Biochemist: The target is a YubB ferredoxin-like domain-containing protein from Gammaproteobacteria: MDQESIVYGCIKDISPSALESERIRVNREAMLSLPHADEWPFLSQEMFSIPGVSAPFFNYQTEVMHFGASYKAVEYEWDQWIAQFESLLSKMYWVSATVHLETELSGTHTFTWEANGSFHKPGSGNMRVRCEWSHEGSLGI

The starting minibinder is: RRRRFRLVFDFDLDSSSSSSSLSSSELTEILRELMDAIIPVLESGSDDSDDKLEEIVERFQARFN

Predicted structure:
Amino acid sequence: MDQESIVYGCIKDISPSALESERIRVNREAMLSLPHADEWPFLSQEMFSIPGVSAPFFNYQTEVMHFGASYKAVEYEWDQWIAQFESLLSKMYWVSATVHLETELSGTHTFTWEANGSFHKPGSGNMRVRCEWSHEGSLGI
Amino acid sequence: RRRRFRLVFDFDLDSSSSSSSLSSSELTEILRELMDAIIPVLESGSDDSDDKLEEIVERFQARFN
């Protein structure tokens, strides 16, 4: 039986006052630059809710770009996955982002990015990240 | 009861200084080190895997505190 890894989360931004804003256009273009799923990339367009393409309707105060995918043992290349995700974030407007990695054998990883100011601007790179790993071991006392 | 293992660490990936221009590569390197340490222990299925995991956790926690 092959090991499965499940990755999911969201990228959050300030909800714009207009349906077509620079924030939405820039974020949409960043996500549309990703390859399609049939190329078996770490990040594909199909895994994201893309503003103006596959995103849900009106968001109240927070623009939410959720995503999810399953992989064959992505934890063995997790550093590369995270590097590609950070590359995507560097091109976008956002306030925070969260990624969860659930694995069969190596525990659960949670990553949270926060902008250091009010929000991250494309190209600024001014952010902090919190990394959490957890795992339930064998039966004990 | 199962033993529970947890690691938490934080990075400031500020690119406004020369030391911060290395923060992204530092994050990815630490993630590689962490995964290289924990995966073989968990894959082995050995009786002492929990003890080995505790040693790994202590090592990484000391590095970031």

How does it sit?

Structural biologist: Its strand pairs with target residues Met127 to His135, and its first helix lies against target residues Glu75 to Ala83. Numbers up to 65 mean binder residues unless I say otherwise; higher ones are the target's. All structures and outcomes here are computed, not measured.

Biochemist: Loop residue Arg3 hydrogen-bonds to Gly137 through its backbone, and strand residue Asp10 forms a salt bridge with Arg130. Does Arg3→Gln with Asp10→Leu improve binding?

Structural biologist: No, predicted binding worsens. Both interactions disappear, as does the Arg32–Asp79 bridge. Lost charge pairing may contribute, but neither mutation is isolated.

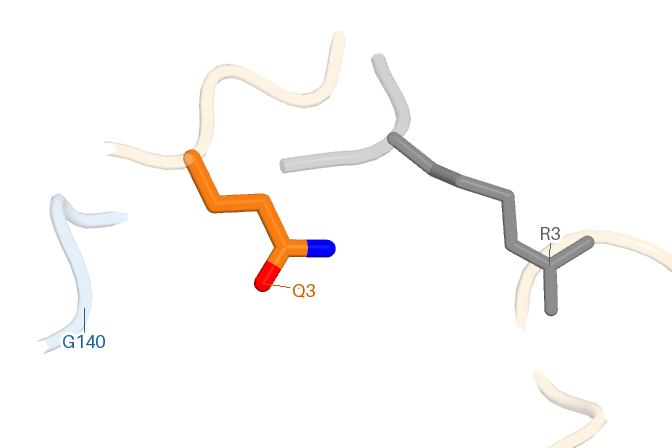
Arg3→Gln near target Gly140, with the parent overlaid on the new pose, the old side chain gray, the new orange and target residues blue. The close-ups each come from a single predicted structure, whose polar contacts are dashed; the description keeps to bonds found in a majority of the models.

Biochemist: Strand residue Leu7 touches Trp133, and Asp50, in the second helix, hydrogen-bonds to Ser138. Rank Leu7→Met with Asp50→Glu against the parent.

Structural biologist: They look equivalent in the predictions. Methionine keeps the Trp133 contact, while glutamate only grazes Leu139, suggesting the Ser138 bonds are dispensable.

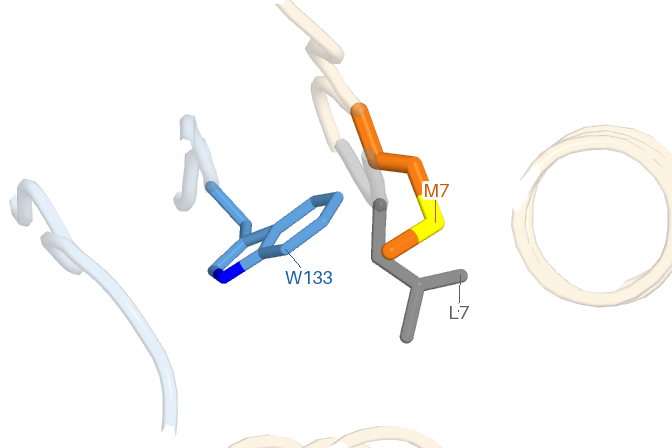
Leu7→Met beside target Trp133.

Biochemist: Thr28, in the first helix, rests against Asp79 and Ala83. Say whether Thr28→Arg raises binding.

Structural biologist: It does, by prediction. Arginine keeps both contacts and reaches Glu86 with a salt bridge, so its positive charge probably suits this acidic helix. This variant becomes the parent.

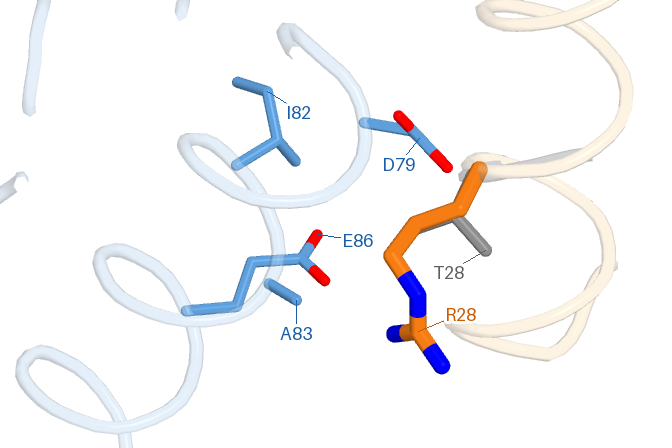
Thr28→Arg with target Asp79, Ile82, Ala83 and Glu86.

Biochemist: I need a binder at least as good as the parent. Strand residue Phe5 touches Trp133, His135 and Gly137. Does Phe5→Trp clear that bar?

Structural biologist: Yes, it matches the parent's predicted binding. Tryptophan still covers Trp133 and His135, so either aromatic seems adequate. Ties leave the parent unchanged.

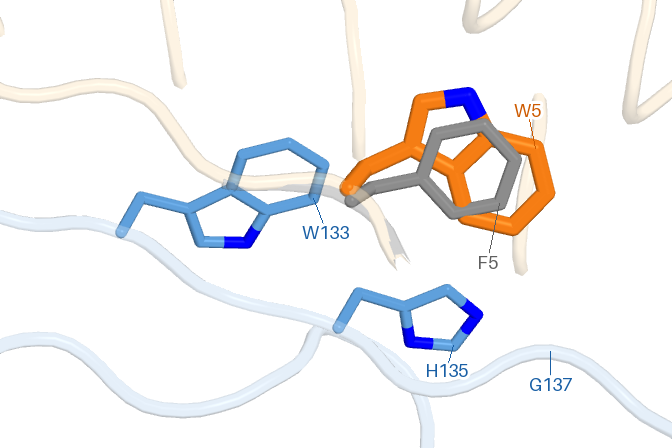
Phe5→Trp with target Trp133, His135 and Gly137.

Biochemist: At that same site, does Phe5→Ala improve binding?

Structural biologist: No, predicted binding is far worse. Alanine keeps the backbone bond to His135 and touches Trp133, but loses packing against His135 and Gly137. Strand pairing apparently needs side-chain bulk here.

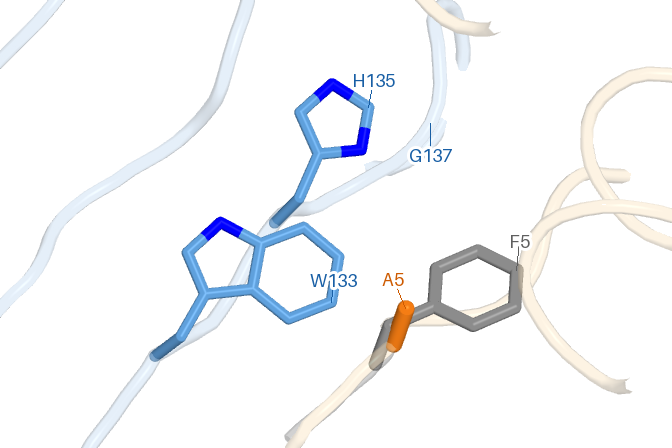
Phe5→Ala with target Trp133, His135 and Gly137.

Biochemist: In the first helix, Ile39 touches Glu75 and Tyr76, while Glu43 hydrogen-bonds to the target's Gln3 and Tyr76. Which binds more strongly, the parent or Ile39→Ser with Glu43→Phe?

Structural biologist: The parent, as modelled. Serine instead bonds to Ser106, and phenylalanine meets Leu105. These apparently cannot replace the contacts around Tyr76, though either mutation could be responsible.

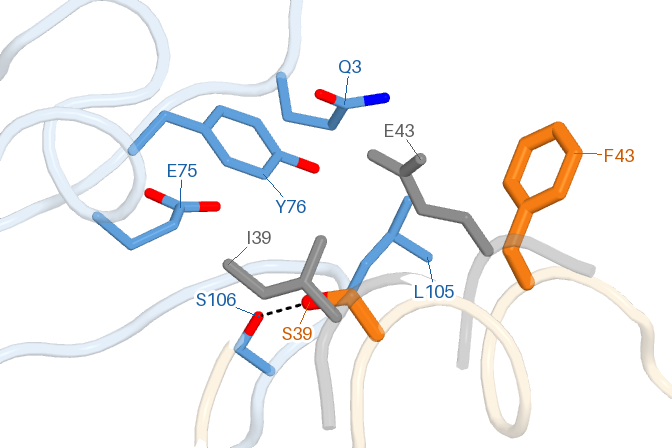
Ile39→Ser and Glu43→Phe with target Gln3, Glu75, Tyr76, Leu105 and Ser106.

Biochemist: On that helix, Leu27 skims Glu86, Val129 and Cys131, and Leu34 has no consistent target partner. Say whether Leu27→Phe with Leu34→Phe raises binding.

Structural biologist: It does in the predictions. Phe27 settles against all three residues, and Phe34 reaches Trp133. The larger rings plausibly fill gaps, though their contributions cannot be separated. Both carry forward.

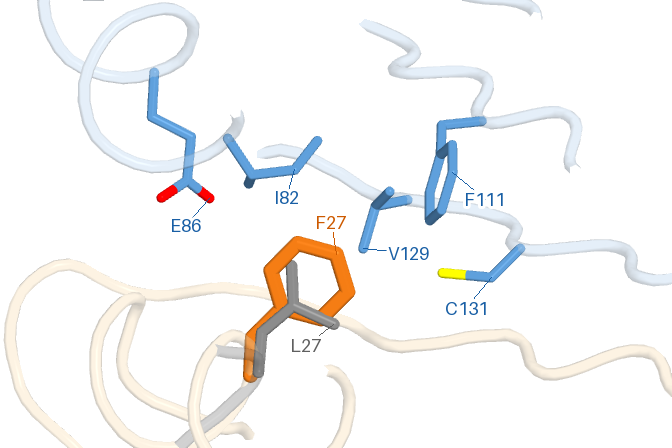
Leu27→Phe with target Ile82, Glu86, Phe111, Val129 and Cys131.

Biochemist: Arg3 bonds to Gly137, and helical Ile38 touches Trp133. Is Arg3→Phe with Ile38→Phe at least as good as the parent?

Structural biologist: No, it is predicted to fall far short. Phe3 loses the bond, Phe38 meets His109 and His135 instead, and Leu13 unpairs from Met127. The added bulk may disturb strand pairing.

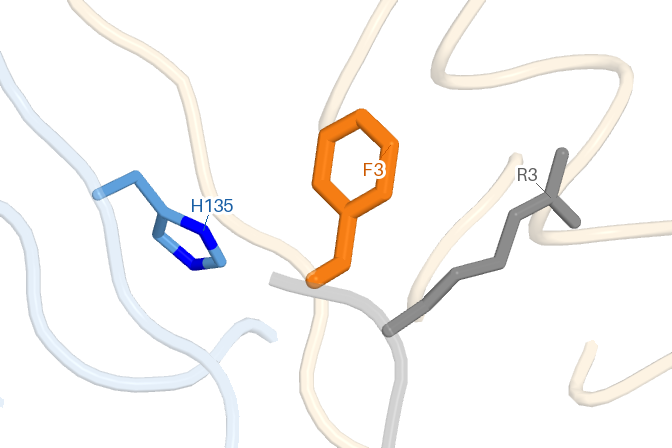
Arg3→Phe near target His135, with the parent overlaid on the new pose.

Biochemist: Helical Leu31 lies against Ile82 and Phe111. Does Leu31→Tyr improve binding?

Structural biologist: No, the prediction is roughly neutral. Tyrosine leaves Ile82, touches Trp78, Phe111 and Cys131, and hydrogen-bonds to His109. The cost of burying its hydroxyl might offset those gains.

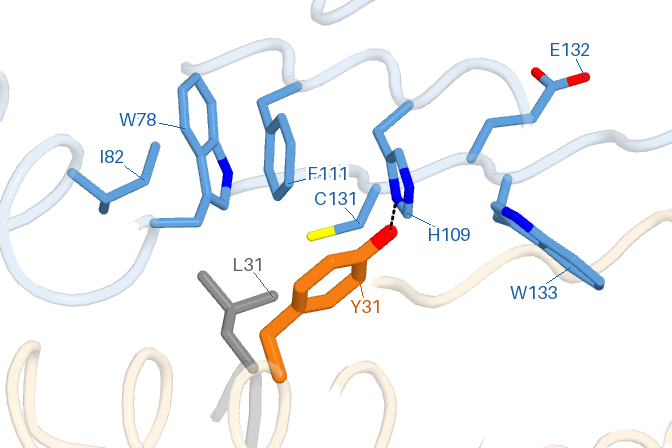
Leu31→Tyr with target Trp78, Ile82, His109, Phe111 and Cys131.

Biochemist: Phe5 covers Trp133 and His135, while Leu7 now holds Trp133 only through its backbone. Rank Phe5→Met with Leu7→Ile against the parent.

Structural biologist: The parent is predicted to bind more strongly. Met5 keeps the same partners and Ile7 adds Trp133 packing, so these contacts don't explain it. Arg2 does lose its Gly137 bond, and position 5 may prefer a ring.

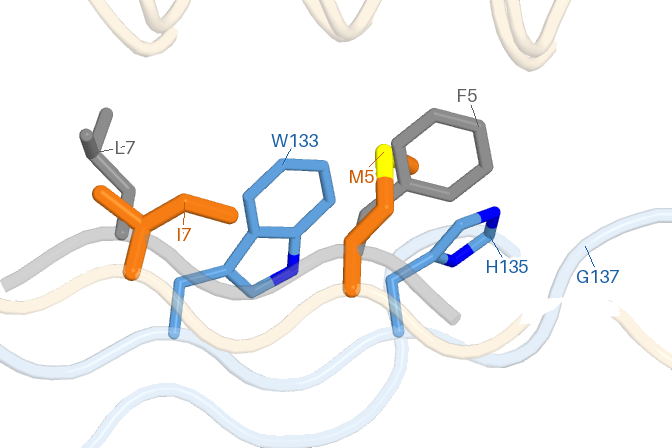
Phe5→Met and Leu7→Ile with target Trp133, His135 and Gly137.

Biochemist: Arg3 pairs with Gly137, and Ile39 spans Glu75 and Tyr76. Does Arg3→Tyr with Ile39→Val at least match the parent?

Structural biologist: No, computed binding falls far short. Tyrosine keeps the backbone bond, but neighboring Arg1 and Arg2 lose their hydrogen bonds, and the shorter valine misses Glu75. Either site could matter.

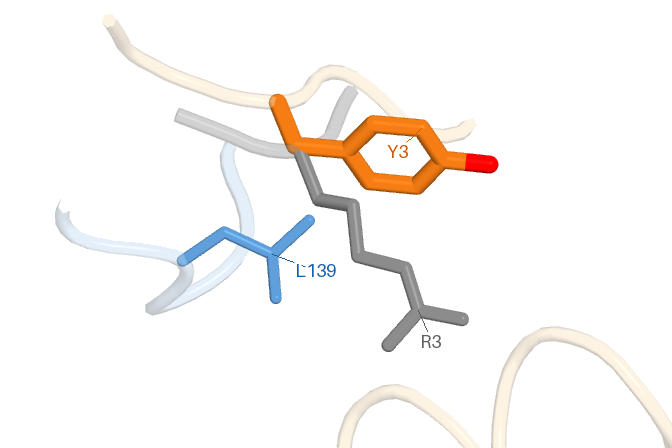
Arg3→Tyr near target Leu139.

Biochemist: Strand residue Arg4 now only brushes His135 and Glu136. Does Arg4→His clear the same bar?

Structural biologist: Yes, it is predicted to match the parent. Histidine hydrogen-bonds to Glu136 while Arg1 releases Gly140, possibly an even trade.

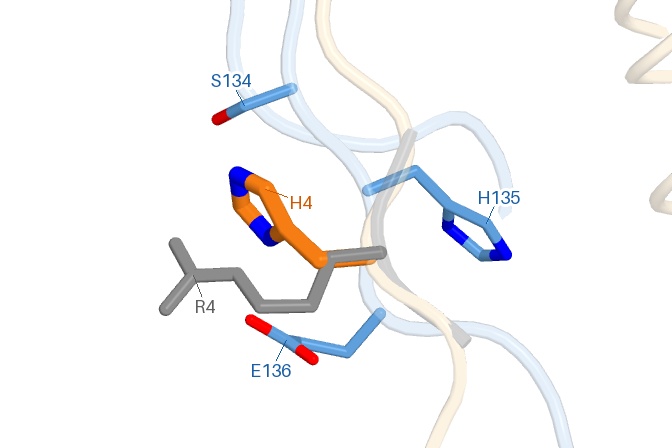
Arg4→His with target Ser134, His135 and Glu136.

Biochemist: Farther along the strand, Leu13 nestles against Met127 and Val129. Does Leu13→Thr improve binding?

Structural biologist: No, it makes predicted binding much worse. Threonine preserves strand pairing and adds hydrogen bonds to the Gly125 and Met127 backbones, but gives up the hydrophobic packing, which likely matters more.

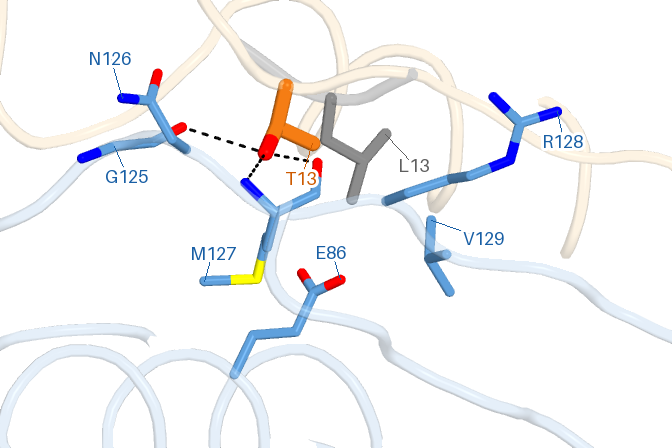
Leu13→Thr with target Gly125, Met127 and Val129.

Biochemist: Return to Ile39, against Glu75 and Tyr76. Which binds more strongly, Ile39→Arg or the parent?

Structural biologist: The predictions favor the parent. Arginine keeps only Tyr76 and forms no bridge with Glu75. Every replacement here loses Glu75, suggesting that isoleucine's shape matters.

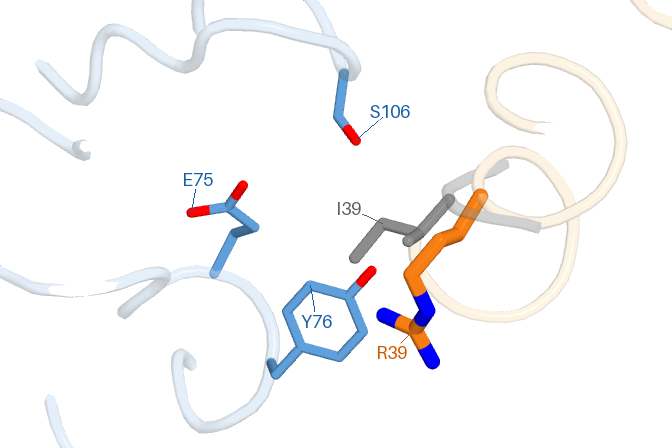
Ile39→Arg with target Glu75, Tyr76 and Ser106.

Biochemist: Strand residue Phe9 meets Cys131 through both backbone and ring, and helical Pro40 has no lasting target contact. Say whether Phe9→Leu with Pro40→Ala raises binding.

Structural biologist: It does, as modelled, and both are kept. Leu9 retains only the backbone bond and Ala40 stays unengaged, so their own contacts don't explain it. Removing proline may steady the helix, and new Leu7–Trp133, Asp14–Asn126 and Met35–Trp78 packing may help.

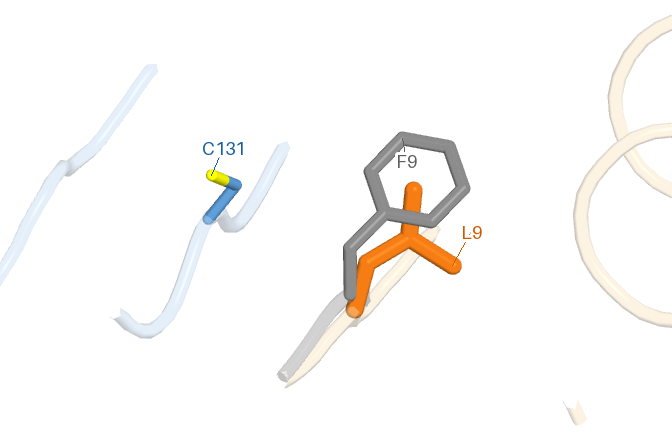
Phe9→Leu beside target Cys131.

Biochemist: Helical Arg32 forms a salt bridge with Asp79, and Ile38 touches Trp133. Is Arg32→Phe with Ile38→Leu at least as good as the parent?

Structural biologist: No, its predicted binding falls short. Both keep their partners, but the bridge disappears, along with some strand packing. Lost charge is a plausible cause, though Leu38 could contribute.

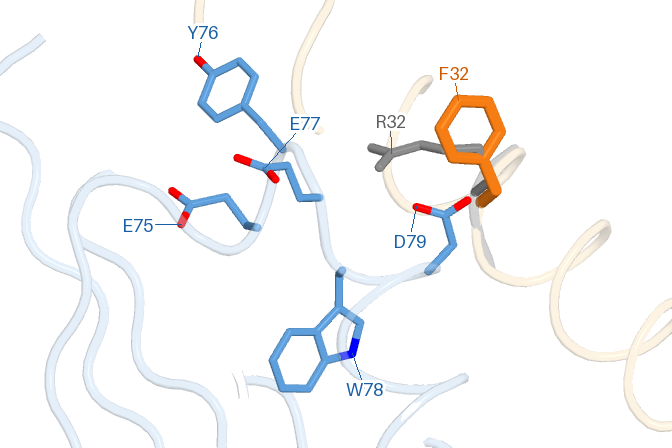
Arg32→Phe with target Glu75 through Asp79.

Biochemist: Helical Ser24 just grazes Glu86. Does Ser24→Leu improve binding?

Structural biologist: No, it is predicted to be roughly neutral. Leucine rests against Glu86, but a nonpolar group probably gains little beside that charged residue.

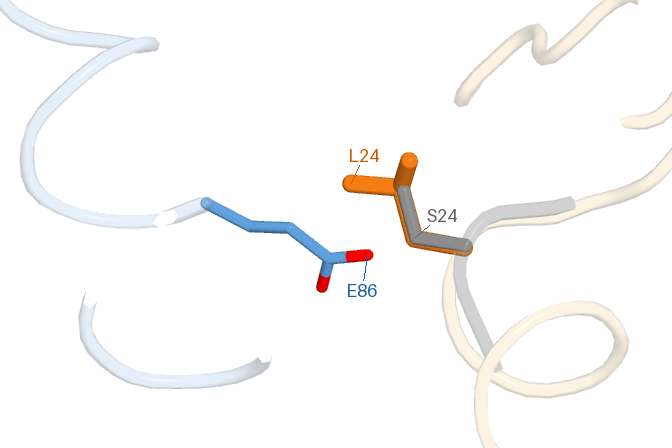
Ser24→Leu beside target Glu86.

Biochemist: Which design is best overall?

Structural biologist: The one carrying Phe9→Leu, Leu27→Phe, Thr28→Arg, Leu34→Phe and Pro40→Ala. Its predicted binding is far better than the starting design's, and its interface is modelled with confidence. The sequence is: RRRRFRLVLDFDLDSSSSSSSLSSSEFREILREFMDAIIAVLESGSDDSDDKLEEIVERFQARFN

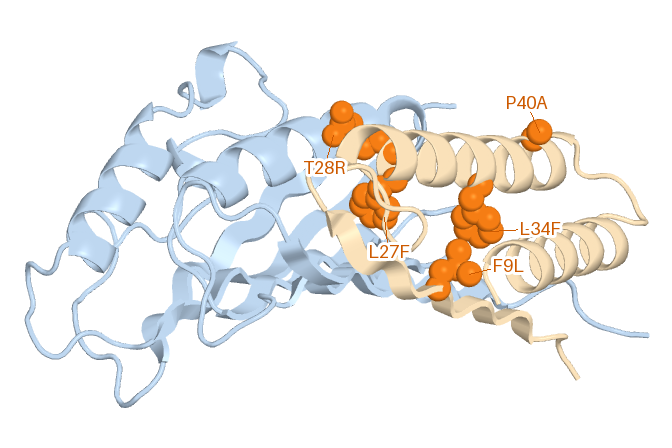
The final complex, with the target pale blue, the binder pale orange and side chains differing from the start as orange spheres.

Biochemist: What does this target want from a binder?

Structural biologist: The predictions favor a paired strand with an aromatic at position 5, against Trp133 and His135, and a hydrophobic residue like Leu13, against Met127 and Val129. On the helix, they favor Arg28 reaching Glu86 and Ile39 against Glu75 and Tyr76. Phe27 with Phe34, and Leu9 with Ala40, are favored as pairs. Keeping Arg3, Asp10, Arg32, Ile38 and Glu43 looks prudent, though that evidence comes from combined mutations.

They argue against a tiny side chain at position 5, a small polar one at 13 and arginine at 39. Extra contacts alone, as at positions 24 and 31, bring no predicted gain, so avoid giving up established hydrophobic packing just to add a hydrogen bond.